Client: The target is thioredoxin domain-containing protein 17 from Oppiidae: MKEIIVNNDFQTLLQTIEDISKDKSKSILVLLTGSKDPNGQSWCPDCVRAEPVIHDVLSDKSDDTVLVTTYIDRDPWKKADNSFRTHSQLRAKCVPTLINWQTSNRLEEGQLLDKQLLEMLLEE

The starting nanobody is: QVQLAESGGGLVQPGGSLRLSCSASGGSFVPNVMGWYRQAPGKQRELVASINVFRSDLTNYADSVKGRFTISRDNVEKRVYLEMNNLKPEDTAVYYCNARRRDVEYWGQGTQVTVSS

The predicted pose of the binder on its target:
Amino acid sequence: MKEIIVNNDFQTLLQTIEDISKDKSKSILVLLTGSKDPNGQSWCPDCVRAEPVIHDVLSDKSDDTVLVTTYIDRDPWKKADNSFRTHSQLRAKCVPTLINWQTSNRLEEGQLLDKQLLEMLLEE
Amino acid sequence: QVQLAESGGGLVQPGGSLRLSCSASGGSFVPNVMGWYRQAPGKQRELVASINVFRSDLTNYADSVKGRFTISRDNVEKRVYLEMNNLKPEDTAVYYCNARRRDVEYWGQGTQVTVSS
């Protein structure tokens, strides 16, 4: 699979998704995950636990599968009017959240530790 | 194989509340819909509420329970809950947890809910 990283930038995320969507052969997954400090430490323990499971499941997928990994900063995330929370298709309630963009199906928090749910997200 | 276990049933007075819980264990089956059905003596089993595992905003309720019952799930514990408020005598039934994916379906053993003064 192909991974694209967006660092706490809502407008860049939307533009990235739009650009990938021009190629109808691509499957788009959007990961909303806690950002890391300069030492590589995430503020989100659940995101740390989910990261290896997500990458293990996706690592054997073709490059027609695009993972857009979106790092979210903690302090802006605390606000109820944060754009990741209020956007009609993102509608993020928590991190980590993995969205299948074409189906609108998603997995949240502890669901992302379940490899079978991850495989089903890709099929459904 | 997958086993569904219900808890939280019992005897309650009219206007009271109960919270049912359902957990799944064993096997490798992963449902995409979970829910609650109920069956009163001499009646057919009827849907009470259901929830989509991938879309928690995608819920369905029987008309008789709308506004009184709420289905939810716990993403960490793989549990489904039914919050039952303002209970009425006509809510008296055995409540069954259900988990399904396409044409594969599992049922719990049921938990009795009795609404009586």

Consultant: Every structure and binding outcome here is computed, not measured.

Client: What does mutating the binder's asparagine 32 to histidine and arginine 101 to leucine do, numbering each chain sequentially?

Consultant: Predicted binding is reduced. Asn32 in CDR1 only grazes the target, but Arg101 in CDR3 rests against target Met120 and forms salt bridges with Glu123 and Glu124. Leucine cannot pair with those charges, a plausible cost, though the variant has no reliable pose.

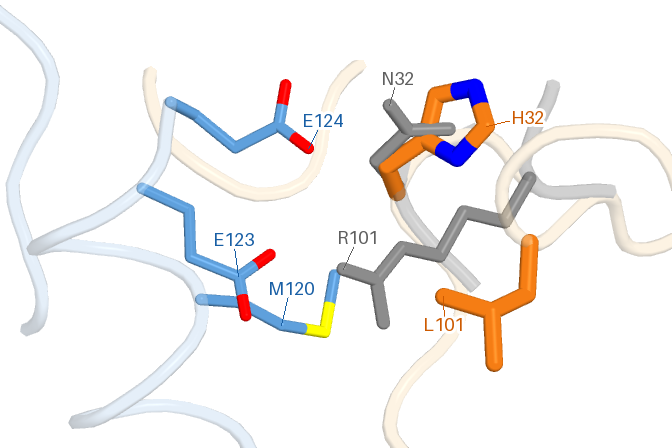
Arginine 101 to leucine and asparagine 32 to histidine, overlaid on the earlier pose, with old side chains gray, new ones orange, and target Met120, Glu123 and Glu124 blue. Only one of the repeated predictions is pictured each time, with dashes for its possible hydrogen bonds; some don't hold up in repeat predictions, and the text doesn't count them.

Client: And serine 28 to phenylalanine with valine 30 to alanine?

Consultant: That comes out behind. In CDR1, Ser28 makes a backbone hydrogen bond to target Gln116, while Val30 touches Gln116, Leu117 and Met120. Alanine may cover that patch less well, but the new contacts are uncertain.

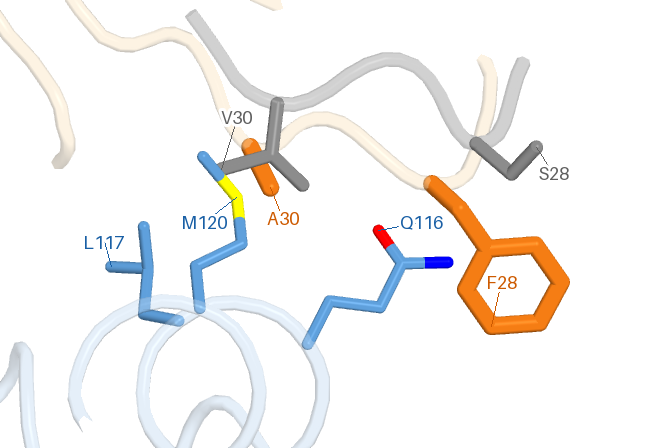
Valine 30 to alanine and serine 28 to phenylalanine, near target Gln116, Leu117 and Met120.

Client: Serine 28 to alanine with aspartate 57 to tyrosine?

Consultant: The modelled interaction gets much weaker, with no dependable pose. Asp57 in CDR2 forms a salt bridge with target Arg91, which neutral, bulky tyrosine cannot reproduce.

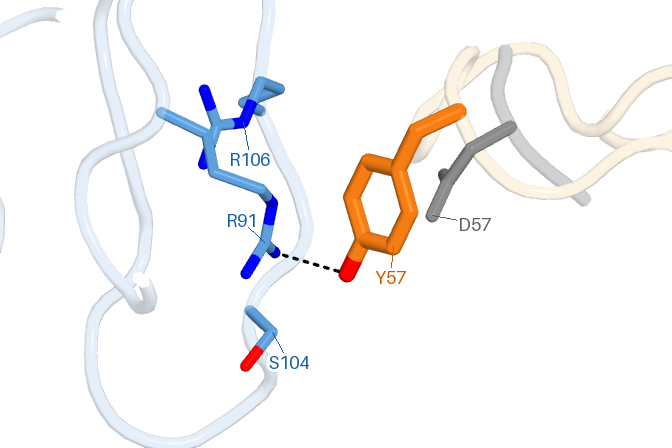
Aspartate 57 to tyrosine, near target Arg91, Ser104 and Arg106.

Client: What about aspartate 57 to phenylalanine and arginine 101 to tryptophan?

Consultant: It is computed to be strongly unfavorable. Placement is uncertain, but both loops lose a salt-bridging charge, and aromatic bulk probably cannot compensate.

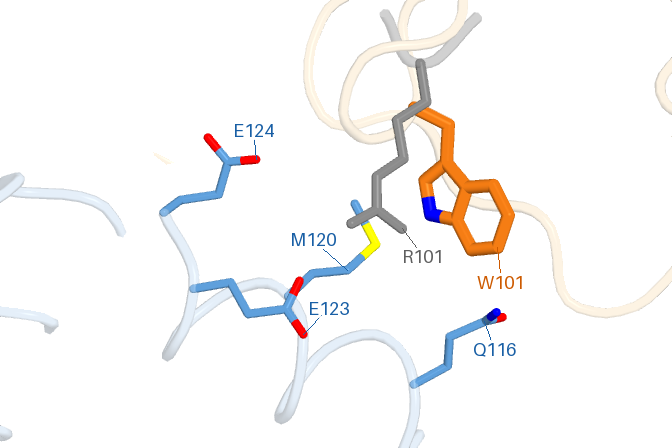
Arginine 101 to tryptophan, near target Met120, Glu123 and Glu124.

Client: Valine 53 to leucine with phenylalanine 54 to tryptophan?

Consultant: This falls far behind. In CDR2, Val53 makes a backbone hydrogen bond to target Gln111. Phe54 nestles among target Asn105, Leu107, Leu117, Met120 and Leu121, its backbone pairing with that of Arg106. Larger residues may crowd this junction of strand and helix, though no clear pose confirms it.

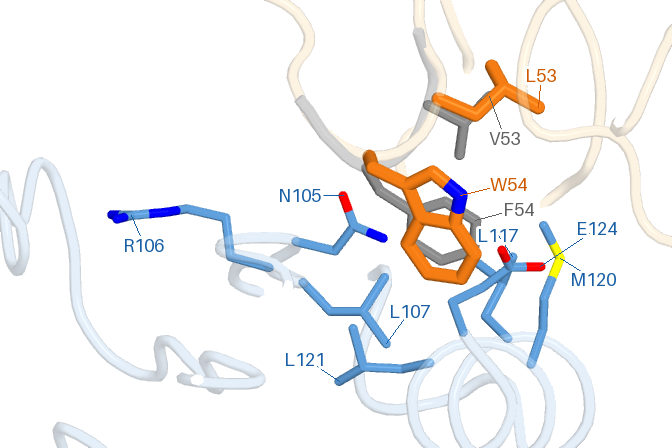
Phenylalanine 54 to tryptophan and valine 53 to leucine, near target Leu107, Leu117 and Met120.

Client: Serine 28 to phenylalanine with phenylalanine 54 to aspartate?

Consultant: Predicted binding is sharply reduced. The new contacts are unresolved, but burying a charge among the target's leucines and methionine is likely costly.

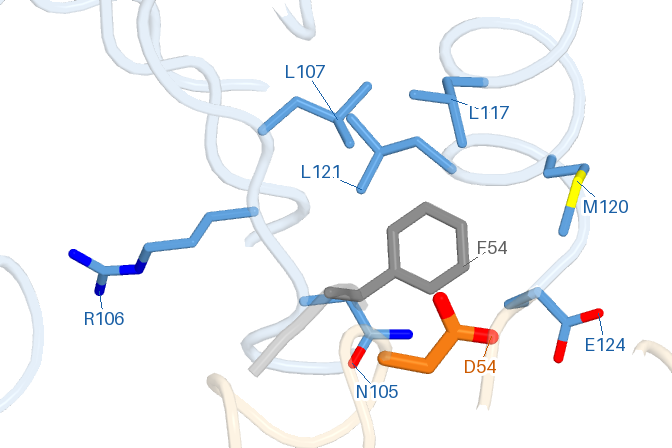
Phenylalanine 54 to aspartate, overlaid on the earlier pose near target Leu107, Met120 and Leu121.

Client: How about phenylalanine 54 to arginine and arginine 101 to asparagine?

Consultant: That is expected to be a much weaker binder, and it cannot be placed reliably. It presumably sacrifices both the hydrophobic packing in CDR2 and the salt bridges in CDR3.

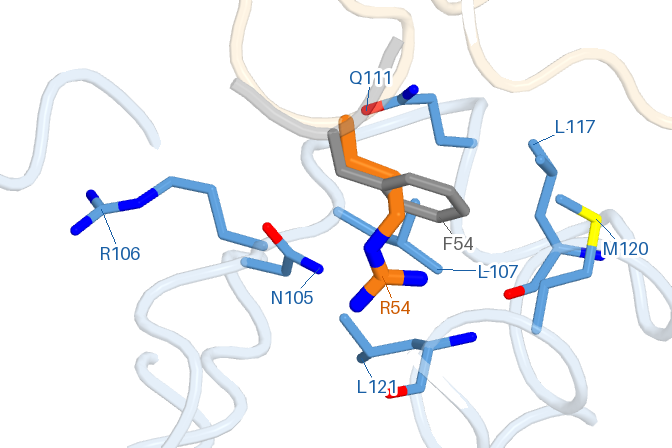
Phenylalanine 54 to arginine, overlaid on the earlier pose near target Leu107, Gln111 and Leu117.

Client: And serine 28 to histidine with phenylalanine 54 to arginine?

Consultant: It also comes out far behind, with no settled pose. Keeping Arg101 is not enough, which suggests that charge suits Phe54's site poorly, although His28 may contribute.

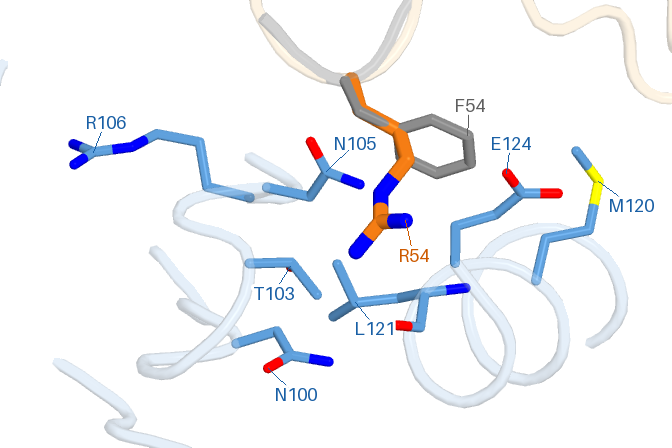
Phenylalanine 54 to arginine, overlaid on the earlier pose near target Asn105, Met120 and Glu124.

Client: Proline 31 to threonine with aspartate 57 to glutamine?

Consultant: The modelled interaction gets weaker. Pro31 only brushes target Met120 but may stiffen CDR1, while glutamine lacks the charge that pairs with target Arg91. Either could matter, and the new geometry is uncertain.

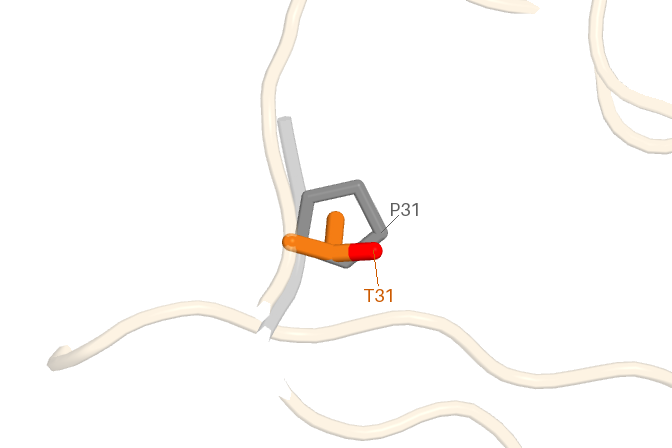
Proline 31 to threonine, with no target residue close enough to show.

Client: Asparagine 32 to lysine with phenylalanine 54 to asparagine?

Consultant: The pair is computed to be highly unfavorable. No trustworthy pose emerges, but small, polar asparagine probably replaces the ring's hydrophobic contacts poorly.

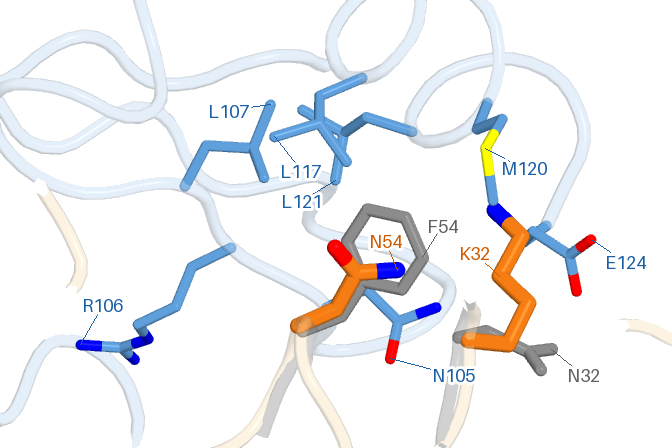
Phenylalanine 54 to asparagine and asparagine 32 to lysine, overlaid on the earlier pose near target Leu107, Met120 and Glu124.

Client: What of asparagine 32 to serine and arginine 101 to lysine?

Consultant: Predicted binding is reduced, so the starting sequence remains the working design. Lysine keeps the charge but may span target Glu123 and Glu124 less well than arginine's broad tip. With the pose uncertain and Asn32 also changed, that is tentative.

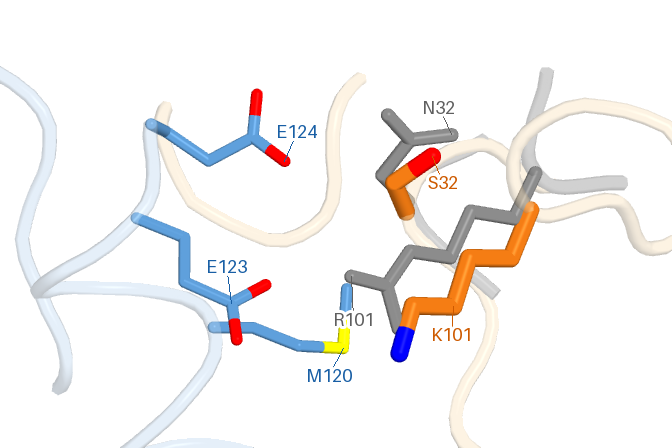
Arginine 101 to lysine and asparagine 32 to serine, near target Met120, Glu123 and Glu124.

Client: Serine 28 to threonine with serine 56 to glycine?

Consultant: This comes out ahead in the prediction and becomes the working design. Ser56 in CDR2 only skims target Lys93, whereas Gly56 hydrogen-bonds backbone to backbone with target Arg106, perhaps thanks to glycine's flexibility. Thr28 loses the bond to target Gln116 and makes only light contact.

Elsewhere, Val53 gains contact with target Leu117, and Asp57 a hydrogen bond to target Gln111. The binder's Val30, Arg55 and Arg73 lose contacts with Leu117, Asn105 and Gln111, respectively. Neither mutation can be credited alone.

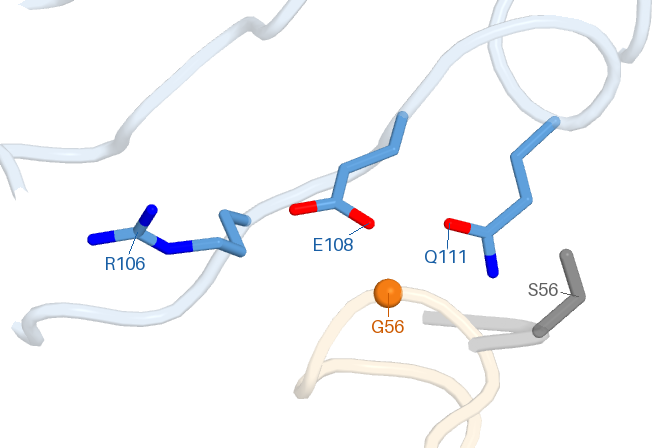
Serine 56 to glycine, with the old binder overlaid on the new pose near target Arg106, Glu108 and Gln111.

Client: And valine 30 to threonine with phenylalanine 54 to leucine?

Consultant: Predicted binding is greatly improved, and both mutations join the working design. Leu54 keeps the ring's contacts with target Asn105, Leu107, Met120 and Leu121, preserves the backbone bond to Arg106, and adds Glu124. Thr30 retains target Met120 but leaves Gln116, while Val53 now also meets Met120. A compact hydrophobic side chain may seat CDR2 better, though Thr30's share is unknown.

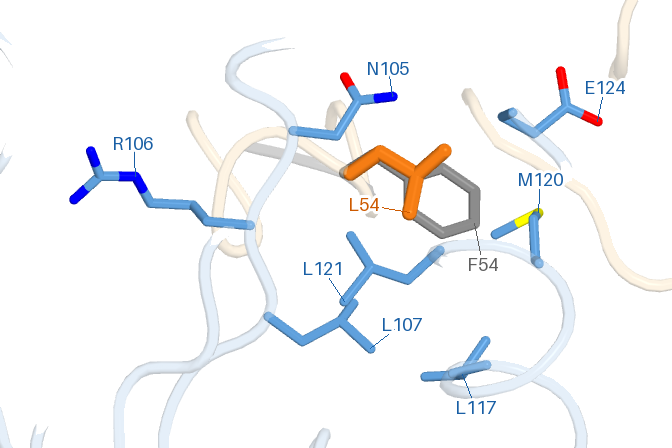
Phenylalanine 54 to leucine, near target Leu107, Met120, Leu121 and Glu124.

Client: Glycine 56 to tyrosine with arginine 101 to asparagine?

Consultant: That lands far behind the working design, without a convincing pose. Tyrosine may disrupt the backbone pairing with target Arg106, and asparagine cannot form Arg101's salt bridges.

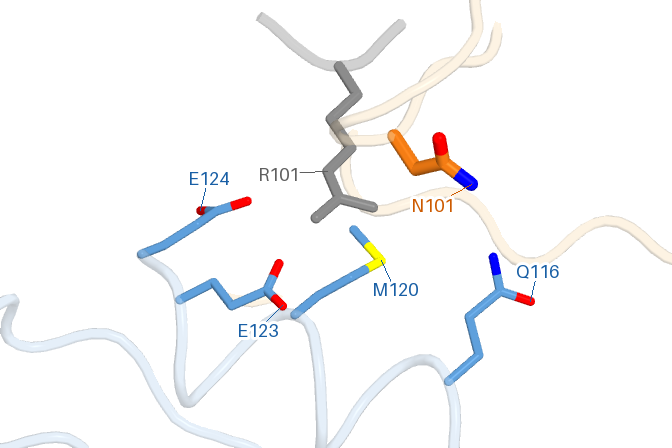
Arginine 101 to asparagine, near target Met120, Glu123 and Glu124.

Client: Asparagine 32 to leucine with aspartate 57 to leucine?

Consultant: The modelled interaction gets much weaker. Leu32 touches target Met120, as Asn32 does by now. Leu57 still meets target Gln111 but loses the hydrogen bond. Thr30 gains one to target Gln116, yet Gly56 and framework Asn75 lose theirs to target Arg106 and Asp114. Asp57 may therefore help hold this polar network together.

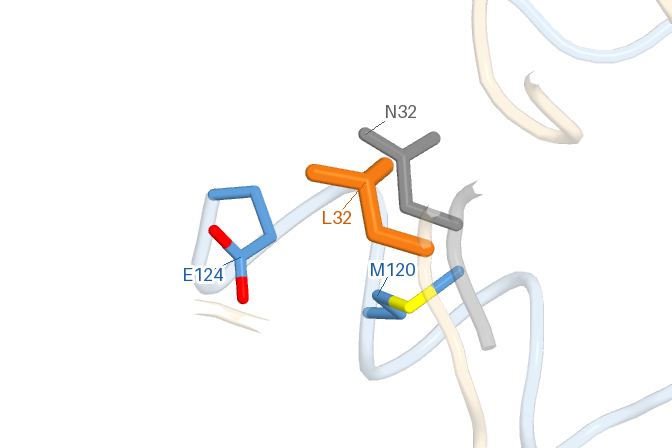
Asparagine 32 to leucine, near target Met120 and Glu124.

Client: Which design is best overall?

Consultant: The one carrying serine 28 to threonine, valine 30 to threonine, phenylalanine 54 to leucine and serine 56 to glycine, which is expected to bind far more strongly than the start: QVQLAESGGGLVQPGGSLRLSCSASGGTFTPNVMGWYRQAPGKQRELVASINVLRGDLTNYADSVKGRFTISRDNVEKRVYLEMNNLKPEDTAVYYCNARRRDVEYWGQGTQVTVSS

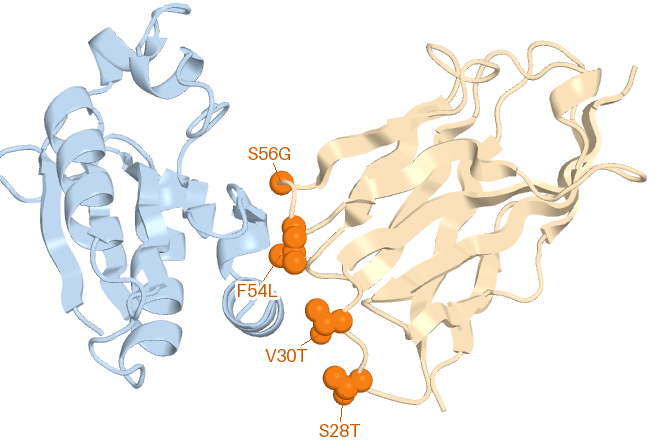
The final complex, with the target pale blue, the binder pale orange and the mutated side chains as orange spheres.

Client: So what does this target want from a binder?

Consultant: The predictions favor compact hydrophobic residues, Val53 and Leu54, against the patch formed by target Leu107, Leu117, Met120 and Leu121, with Thr30 and Asn32 also meeting Met120. They favor glycine at 56 for backbone pairing with target Arg106, flanked by hydrogen-bonding residues: Arg55 for target Ser104 and Asn105, and Asp57 for target Gln111. The target's acidic residues take positive partners: Arg101 for Glu123 and Glu124, Arg102 for Glu124, and framework Lys78 for Asp114.

The predictions argue against charged, polar or oversized residues at 54, bulk at 56, and replacing Asp57 or Arg101. Because the mutations come in pairs, each single-position preference remains an inference.